A lone tyrosine, set on a helix among isoleucines and acidic side chains, marks this site on a nucleoid-associated protein from Lutibacter. The binder is an antibody Fv, numbered sequentially along each chain. All structures and binding outcomes here are predictions, with no measurements behind them.

Target: MFGDLSEMMTKLKEAQVKIEETKKRLDTVLIDDEAGNGNIKVTVTANGIIKNISISENLKDREEIEDYLIIALNKSLQKASEIRENELAQAAKNGMPNIPGLDLLD

Starting design: VH: EVQLLESGGGLVQPGGSLRLSCAASGFIISEGTASWVRQAPGKGLELVSDISSPLSGGATYYSDSVKDRFTISRDDSKNTLYLQMNSLRAEDTAVYYCTVMFPLGRVYWGQGTLVTVSS VL: DIQLTQSPSSLSASVGDRVTITCRASQSLYKYGDNYLHWYQQKPGKAPKLLIYRASYLQSGVPSRFSGSGSGTDFTLTISSLQPEDFATYYCQHYKSRPTTFGGGTKVEIK

Here is the predicted structure of the unmutated complex.
């Protein structure tokens, strides 16, 4: 009983480290997306940090640029959020012991 | 080079059905909210139905005057918006416009297709 | 639903006159730092043409005699010097939220 509790606390600490390592790695995971037939291109990290915006000279209207920029950024940020959630859930699951009742919370 | 082109209008008897189509070119219809707006002869503009982008959930809206009779849909592979109109009534007589509106309000309009419901 | 009330429903004016059309919303159209209101011009047999977006920004290709002003619930379209080609019906539309709705229109006739 006491040995099982000590082992579980060690594994929980190791899972926390793996989660933090995953958060840092996600800063290097890039998502590219576009809108307006490629006239607006964006790059974001899986942590939702915008790294690049490219606007074609073919877009002349401010409103058109703003609209397509919103579309492209929202697409990429949604993908980033899905990747982040899946990666962190996997890191938590793979790094943690089987805790009684944890599967029921799923 | 942007174009919305409506088709499928015509003369139909009360209780009948029509299917309107709107083909988009020069842009991707699913990047905006696509709508049908109608205008009865000598009257104002009325939103009939819309369908939001897939990014926004693809939710549909129908005005109370057409709810349960009309169905909006979008075929992204054909870049085309549809309006299935059933149980047509004389008050549905109007020019039907296809429109697409982007998040900050950039908007494209078709030239319209006339629907006449008369016996 | 947000309702838009336009006034007047019609007006008659001479070439060169300053024309003012109002649109009042039942709820504020202010969102994310802007007012979500369009002004359209419609000529007989034609689709509506966008003149003013987000209440005050002039659409590309629209003459500078057209201007939009107002905020919140009260909006104005102004034609500073009416021209013969401005003979049309004008509509406001909000797009703050779904459903987007239109004002009843203002018919401008030239004397």
């Amino acid at each position: 009983m006491f040995g099982d509790l000590s082992e579980m606390m060690t594994k929980l600490k190791e899972a926390q480290v793996k989660i933090e390592e995953t958060k840092k790695r996600l800063d290097t995971v890039l998502i590219d997306d576009e809108a307006g037939n490629g006239n607006i291109k964006v790059t974001v990290t899986a942590n939702g940090i915008i790294k690049n915006i490219s606007i074609s000279e073919n877009l002349k209207d401010r409103e058109e640029i703003e609209d397509y920029l919103i579309i492209a950024l929202n697409k990429s940020l949604q993908k980033a959020s899905e990747i982040r959630e899946n990666e962190l859930a996997q890191a938590a699951k793979n790094g943690m012991p089987n805790i009684p009742g944890l599967d029921l919370l799923d | 080079e942007v174009q919305l082109l409506e088709s499928g209008g015509g003369l139909v008897q009360p209780g009948g059905s029509l299917r309107l189509s709107c083909a988009a070119s020069g842009f991707i219809i699913s990047e905006g909210t696509a709508s049908w707006v109608r205008q009865a002869p000598g009257k104002g503009l009325e939103l009939v139905s819309d369908i939001s982008s897939p990014l926004s959930g693809g939710a549909t809206y129908y005005s109370d005057s057409v709810k349960d009779r009309f169905t909006i849909s979008r075929d992204d592979s054909k870049n085309t918006l549809y309006l299935q109109m059933n149980s047509l009534r004389a008050e549905d007589t109007a020019v039907y416009y296809c429109t697409v509106m982007f998040p900050l309000g950039r908007v494209y309009w078709g030239q319209g297709t006339l629907v006449t419901v008369s016996s | 639903d947000i309702q838009l009330t336009q006034s007047p429903s019609s007006l008659s004016a001479s070439v060169g006159d300053r024309v003012t059309i109002t649109c009042r919303a039942s709820q504020s159209l202010y969102k994310y730092g802007d007012n979500y209101l369009h002004w359209y011009q419609q000529k007989p047999g034609k689709a509506p043409k966008l003149l003013i977006y987000r209440a005050s920004y002039l659409q590309s290709g629209v003459p500078s005699r057209f201007s939009g002003s107002g905020s919140g619930t009260d909006f104005t379209l102004t034609i500073s010097s009416l021209q013969p080609e401005d003979f049309a019906t004008y509509y406001c539309q909000h797009y703050k939220s779904r459903p987007t709705t239109f004002g009843g229109g203002t018919k401008v006739e030239i004397k």

Initially, CDR-H3 lies along the target helix from E63 to I71, CDR-H1 reaches target A35 and G36, and the light chain faces target R62, E63 and E66. Each step is compared with the baseline, the best design so far.

## Step 1: Light-chain Y57W

Problem: What does a larger ring in CDR-L2, light-chain Y57W, do?

Solution: Computed binding stays about level, and the baseline stands. Both rings only graze target R62, so the added bulk finds nothing new to rest against.

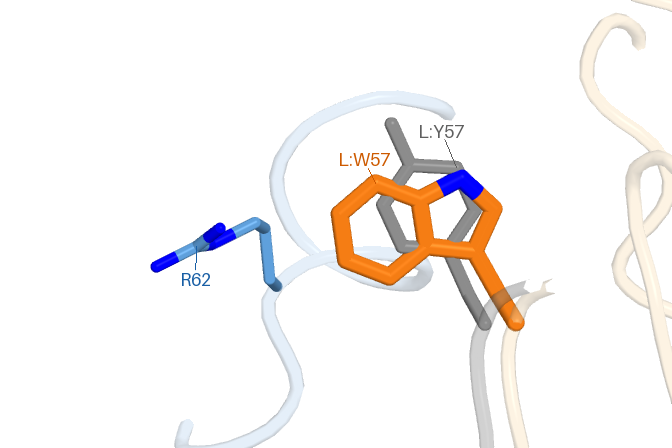
Light-chain Y57W is shown with the old side chain in gray, the new one in orange and target R62 in blue. Here and below, any dashes link polar atoms that lie close in one sampled model; the description keeps to bonds found in a majority of the models.

## Step 2: Light-chain Y57R

Problem: How does a positive charge there, light-chain Y57R, compare?

Solution: Predicted affinity increases, and the mutation joins the baseline. Tyrosine brushes target R62, whereas arginine brushes target E66. With so little direct contact, attraction to the acidic surface is a plausible cause.

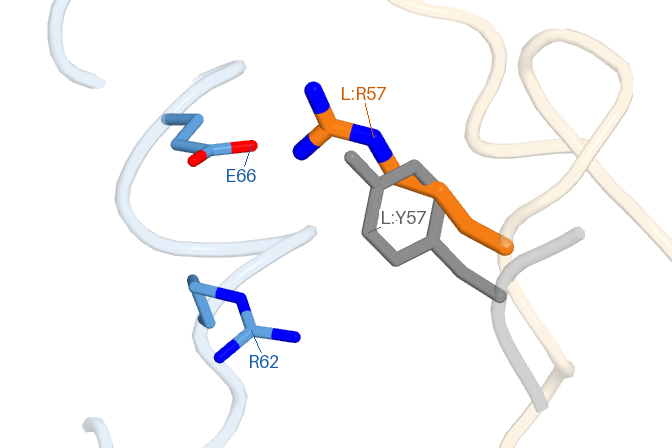
Light-chain Y57R appears with target R62 and E66.

## Step 3: Heavy-chain R106I/light-chain R54I

Problem: What follows when heavy-chain R106I/light-chain R54I makes positions in CDR-H3 and CDR-L2 hydrophobic?

Solution: Computed binding goes down sharply, so both arginines stay. In the baseline, heavy-chain R106 forms a salt bridge with target D61, lies against E63 and E64, and makes backbone hydrogen bonds with E63 and D67. Light-chain R54 pairs with target E66. The variant cannot be placed reliably. Lost charge pairing probably matters, but neither mutation can be blamed alone.

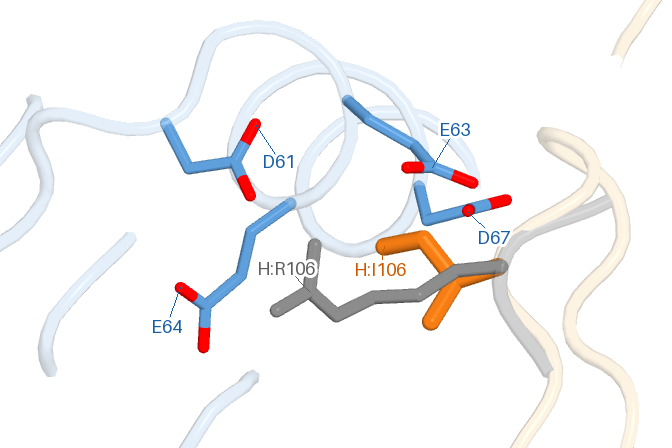
Heavy-chain R106I is overlaid on the earlier pose beside target D61, E63, E64 and D67.

## Step 4: Heavy-chain L104Y

Problem: How does CDR-H3 respond to heavy-chain L104Y?

Solution: The predicted effect is strongly negative, and leucine remains. It nestles against target E66 and I70, with a backbone hydrogen bond to D67. The tyrosine variant yields no trustworthy binding geometry; its longer, polar-tipped ring may not fit against the helix.

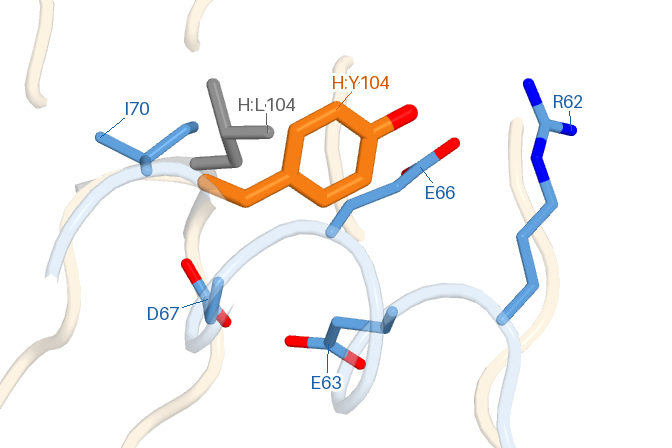
Target R62, E63, E66, D67 and I70 are drawn around heavy-chain L104Y.

## Step 5: Light-chain Y32D

Problem: What happens when light-chain Y32D puts an acid in CDR-L1?

Solution: Predicted affinity is essentially unchanged, and the baseline holds. Neither residue engages the target consistently, which likely explains why such different chemistry matters so little.

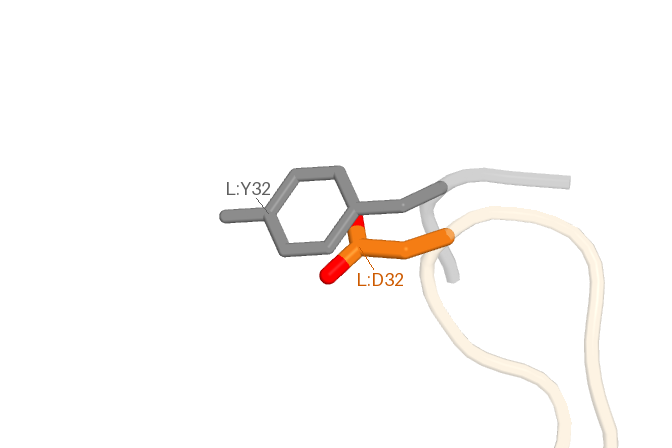
Light-chain Y32D is shown with no target residue near enough to draw.

## Step 6: Heavy-chain F102H

Problem: What does a more polar ring in CDR-H3, heavy-chain F102H, change?

Solution: Computed binding goes down, so phenylalanine stays. Both rings meet target D67, Y68 and I71, but histidine probably suits the nonpolar surfaces of Y68 and I71 less well. Heavy-chain E31 also loses its hydrogen bond to the target G36 backbone. New contacts, including a salt bridge from that glutamate to target K75, do not appear to compensate.

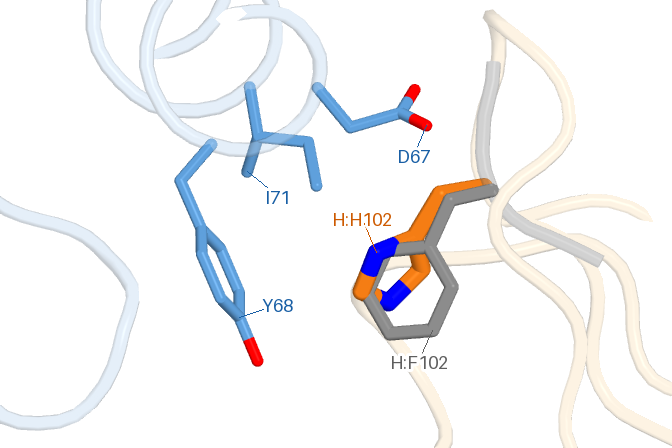
Heavy-chain F102H is pictured with target D67, Y68 and I71.

## Step 7: Heavy-chain F102S

Problem: How does a small polar side chain, heavy-chain F102S, fare?

Solution: Predicted affinity decreases, and the mutation is dropped. Serine hydrogen-bonds to target D67 but gives up the ring's contact with Y68 and I71. Heavy-chain E31 and R106 lose hydrogen bonds too. The new polar bond seems a poor trade for covering hydrophobic surface.

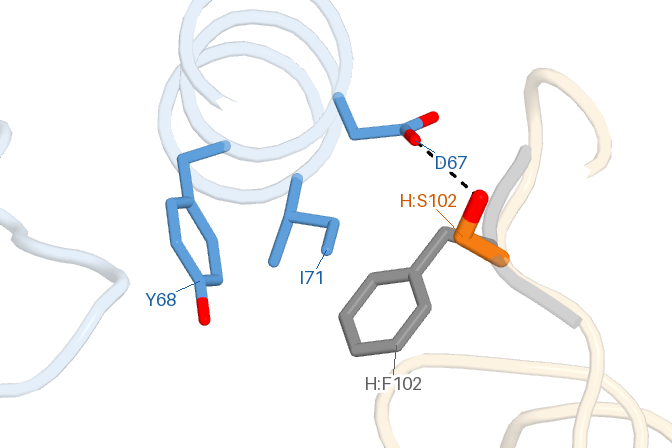
Heavy-chain F102S appears beside target D67, Y68 and I71.

## Step 8: Heavy-chain I28R

Problem: What comes of a long, basic side chain in CDR-H1, heavy-chain I28R?

Solution: The predicted effect is positive, giving a new baseline. Isoleucine scarcely reaches target N37, while arginine hydrogen-bonds to it and forms a salt bridge with target E34. Its length and charge appear to suit this acidic strand and adjoining loop. Heavy-chain R106 also gains a salt bridge with target E64.

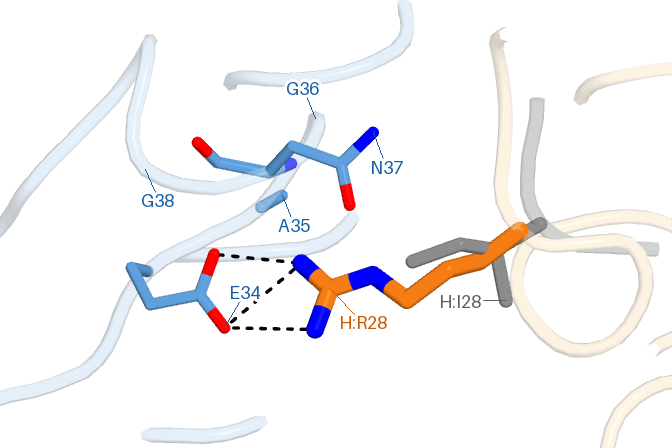
Heavy-chain I28R is shown with target E34, A35, G36, N37 and G38.

## Step 9: Heavy-chain F102L

Problem: What happens when heavy-chain F102L removes the ring but keeps the position nonpolar?

Solution: Computed binding holds roughly steady, and the baseline keeps phenylalanine. Leucine covers the same target residues, D67, Y68 and I71, suggesting that aromaticity is dispensable. Elsewhere, backbone hydrogen bonds form with target N37 and D67 while heavy-chain R28 loses its salt bridge, so offsetting changes may contribute.

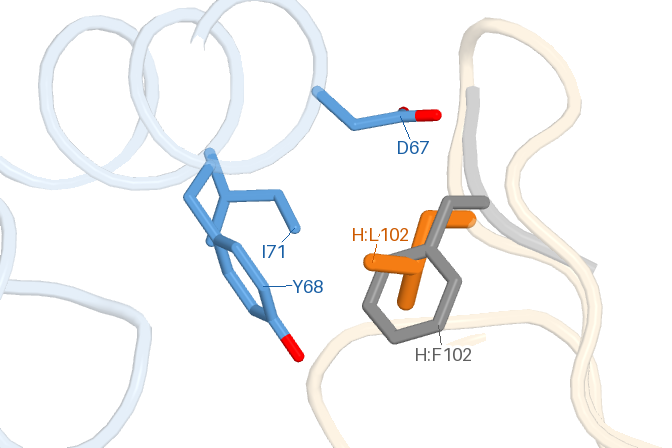
Target D67, Y68 and I71 accompany heavy-chain F102L.

## Step 10: Heavy-chain E31R

Problem: How does a charge reversal in CDR-H1, heavy-chain E31R, turn out?

Solution: Predicted affinity decreases steeply, and glutamate is retained. Despite sitting near the like charge of target E34, it fits against A35, Y68 and I71 and hydrogen-bonds to the G36 backbone. No dependable pose emerges for the variant. Arginine is bulkier and cannot accept hydrogen bonds as a carboxylate does, so local fit may outweigh charge here.

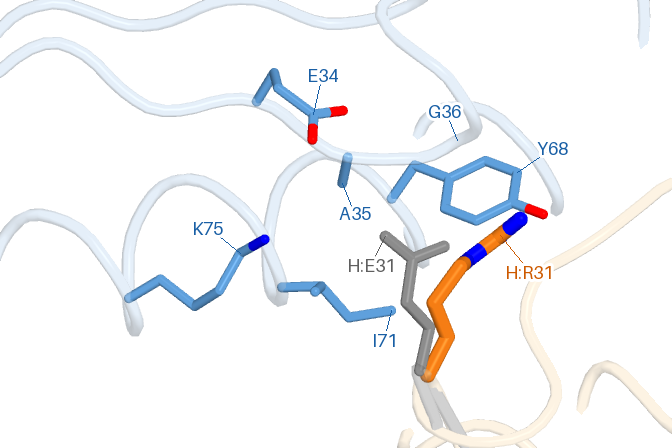
Heavy-chain E31R is superimposed on the earlier pose with target E34, A35, G36, Y68, I71 and K75.

## Step 11: Heavy-chain P103L

Problem: What does exchanging the CDR-H3 proline, heavy-chain P103L, do?

Solution: The predicted effect is negative, so proline stays. It touches target D67, I70 and I71, whereas leucine keeps only I70. The compact, rigid ring may shape the loop to the helix.

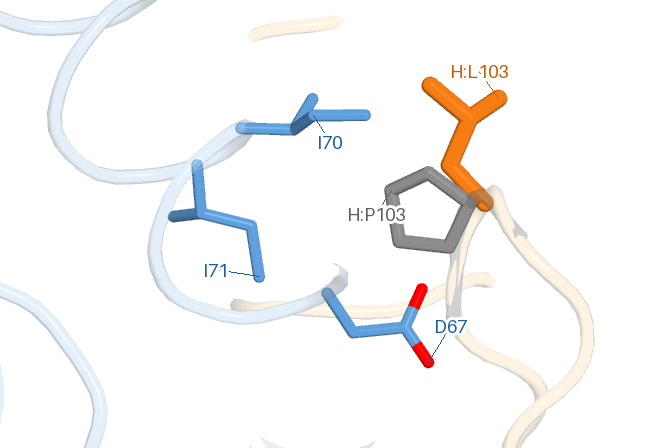
Heavy-chain P103L is drawn with target D67, I70 and I71.

## Step 12: Light-chain Y53N

Problem: How does a framework mutation, light-chain Y53N, affect the design?

Solution: Computed binding goes up, and asparagine enters the baseline. Where tyrosine leans on target E63, the smaller amide hydrogen-bonds to it. Light-chain R54 gains a salt bridge with that same glutamate. Heavy-chain R106 switches its salt bridge from target D61 to D67, losing its backbone hydrogen bond with the latter. The benefit may come from this whole rearranged polar network.

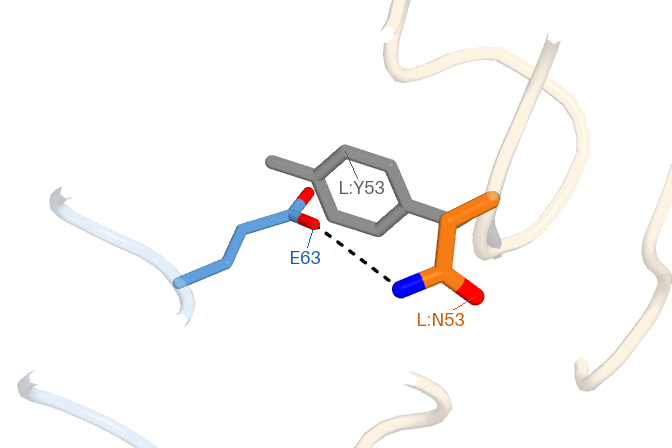
Light-chain Y53N appears next to target E63.

## Step 13: Heavy-chain F102S

Problem: What does heavy-chain F102S do on the updated baseline?

Solution: Predicted affinity again decreases, and phenylalanine remains. Serine touches and hydrogen-bonds to target D67 but lacks the ring's contacts with Y68 and I71. Heavy-chain E31 loses contact with target Y68 as well. Seeing this in a second background strengthens the case for hydrophobic bulk.

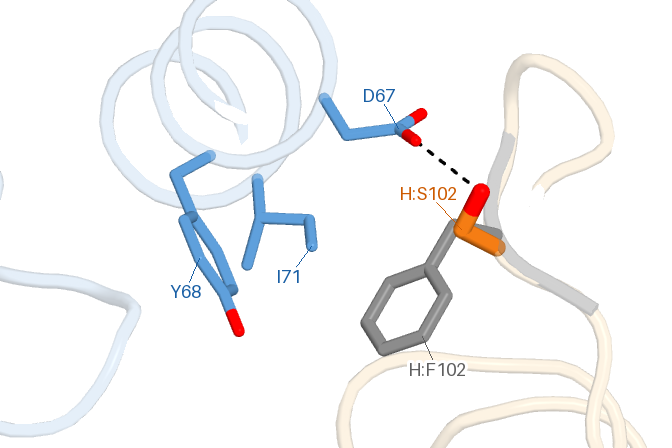
Heavy-chain F102S is displayed with target D67, Y68 and I71.

## Step 14: Heavy-chain L104I/light-chain Y36K

Problem: What results from changing CDR-H3 and CDR-L1 together with heavy-chain L104I/light-chain Y36K?

Solution: The predicted effect is positive, and both mutations are carried forward. Isoleucine keeps leucine's contact with target E66 and the backbone hydrogen bond to D67, while its packing shifts from I70 to E63 and D67. Light-chain position 36 has no stable target contact before or after, although lysine could attract the acidic surface from a distance. Light-chain R57 loses a salt bridge with target E66. The gain cannot be assigned to either mutation alone.

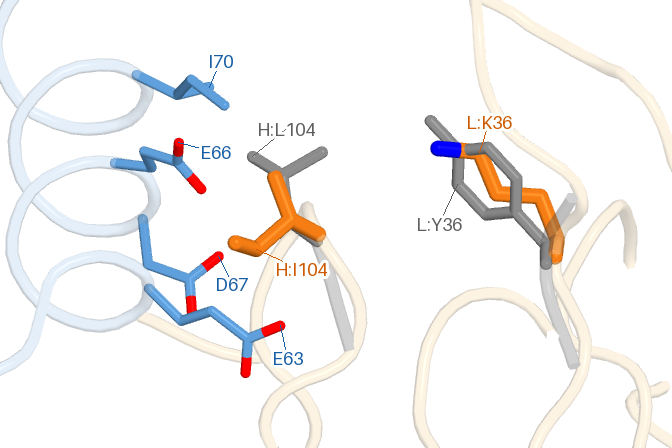
Heavy-chain L104I/light-chain Y36K is shown with target E63, E66, D67 and I70.

## Step 15: Heavy-chain F102W

Problem: How does a larger aromatic, heavy-chain F102W, compare?

Solution: Computed binding goes down, leaving the baseline in place. Tryptophan meets target D67, Y68 and I71 just as phenylalanine does, so those contacts do not explain the drop. Heavy-chain R28 loses its hydrogen bond to target N37, perhaps because the extra bulk shifts the fit.

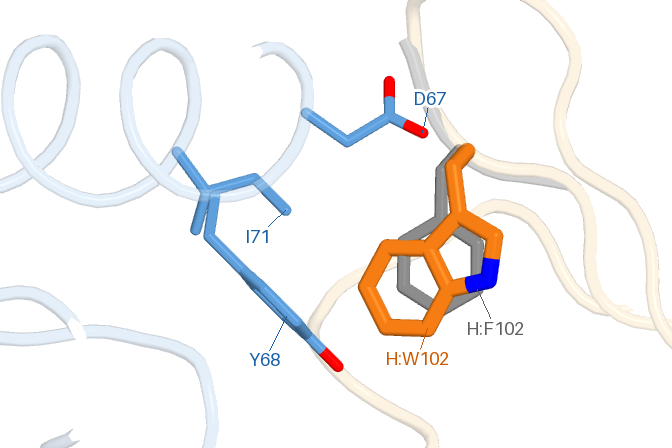
Heavy-chain F102W is pictured beside target D67, Y68 and I71.

## The resulting design

The best design carries heavy-chain I28R/L104I and light-chain Y36K/Y53N/Y57R. Its predicted binding is far better than that of the starting design, and its interface is modelled with moderate confidence.

Final design: VH: EVQLLESGGGLVQPGGSLRLSCAASGFRISEGTASWVRQAPGKGLELVSDISSPLSGGATYYSDSVKDRFTISRDDSKNTLYLQMNSLRAEDTAVYYCTVMFPIGRVYWGQGTLVTVSS VL: DIQLTQSPSSLSASVGDRVTITCRASQSLYKYGDNKLHWYQQKPGKAPKLLINRASRLQSGVPSRFSGSGSGTDFTLTISSLQPEDFATYYCQHYKSRPTTFGGGTKVEIK

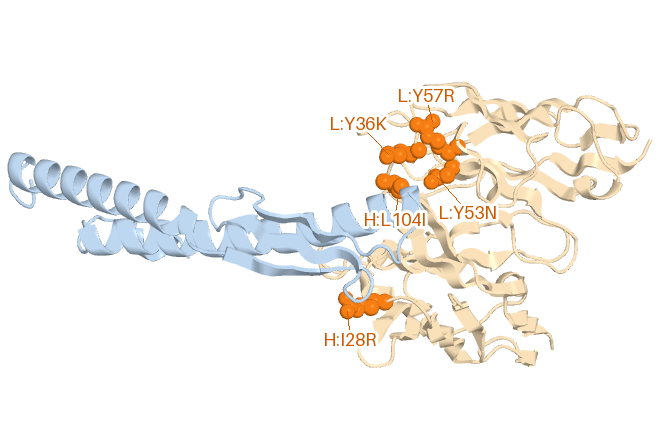
The whole final complex shows the target in pale blue, the binder in pale orange and the side chains that differ from the start as orange spheres.

## What this target wants

The predictions favor a closely fitted, nonpolar CDR-H3 along the target helix. That means phenylalanine or leucine at heavy-chain 102 against target Y68 and I71, proline at heavy-chain 103, and leucine or isoleucine at heavy-chain 104, the latter tested only alongside light-chain Y36K. Heavy-chain L55, never varied, extends the interface to target N74, K75 and Q78.

Around this core, the predictions favor positive charges and hydrogen-bond donors facing the target's acids. Heavy-chain R28 serves target E34 and N37, while heavy-chain R106 and light-chain N53 and R54 engage the stretch from target E63 to D67. Arginine is also preferred at light-chain 57, though its contact does not persist. Heavy-chain 31 is the exception, where glutamate, bonded to the target backbone, is strongly preferred over arginine.

The predictions argue against polar or oversized residues at heavy-chain 102, leucine at 103, tyrosine at 104, and making heavy-chain R106 and light-chain R54 hydrophobic together. Added positive charge looks most useful where it displaces no well-fitted contact.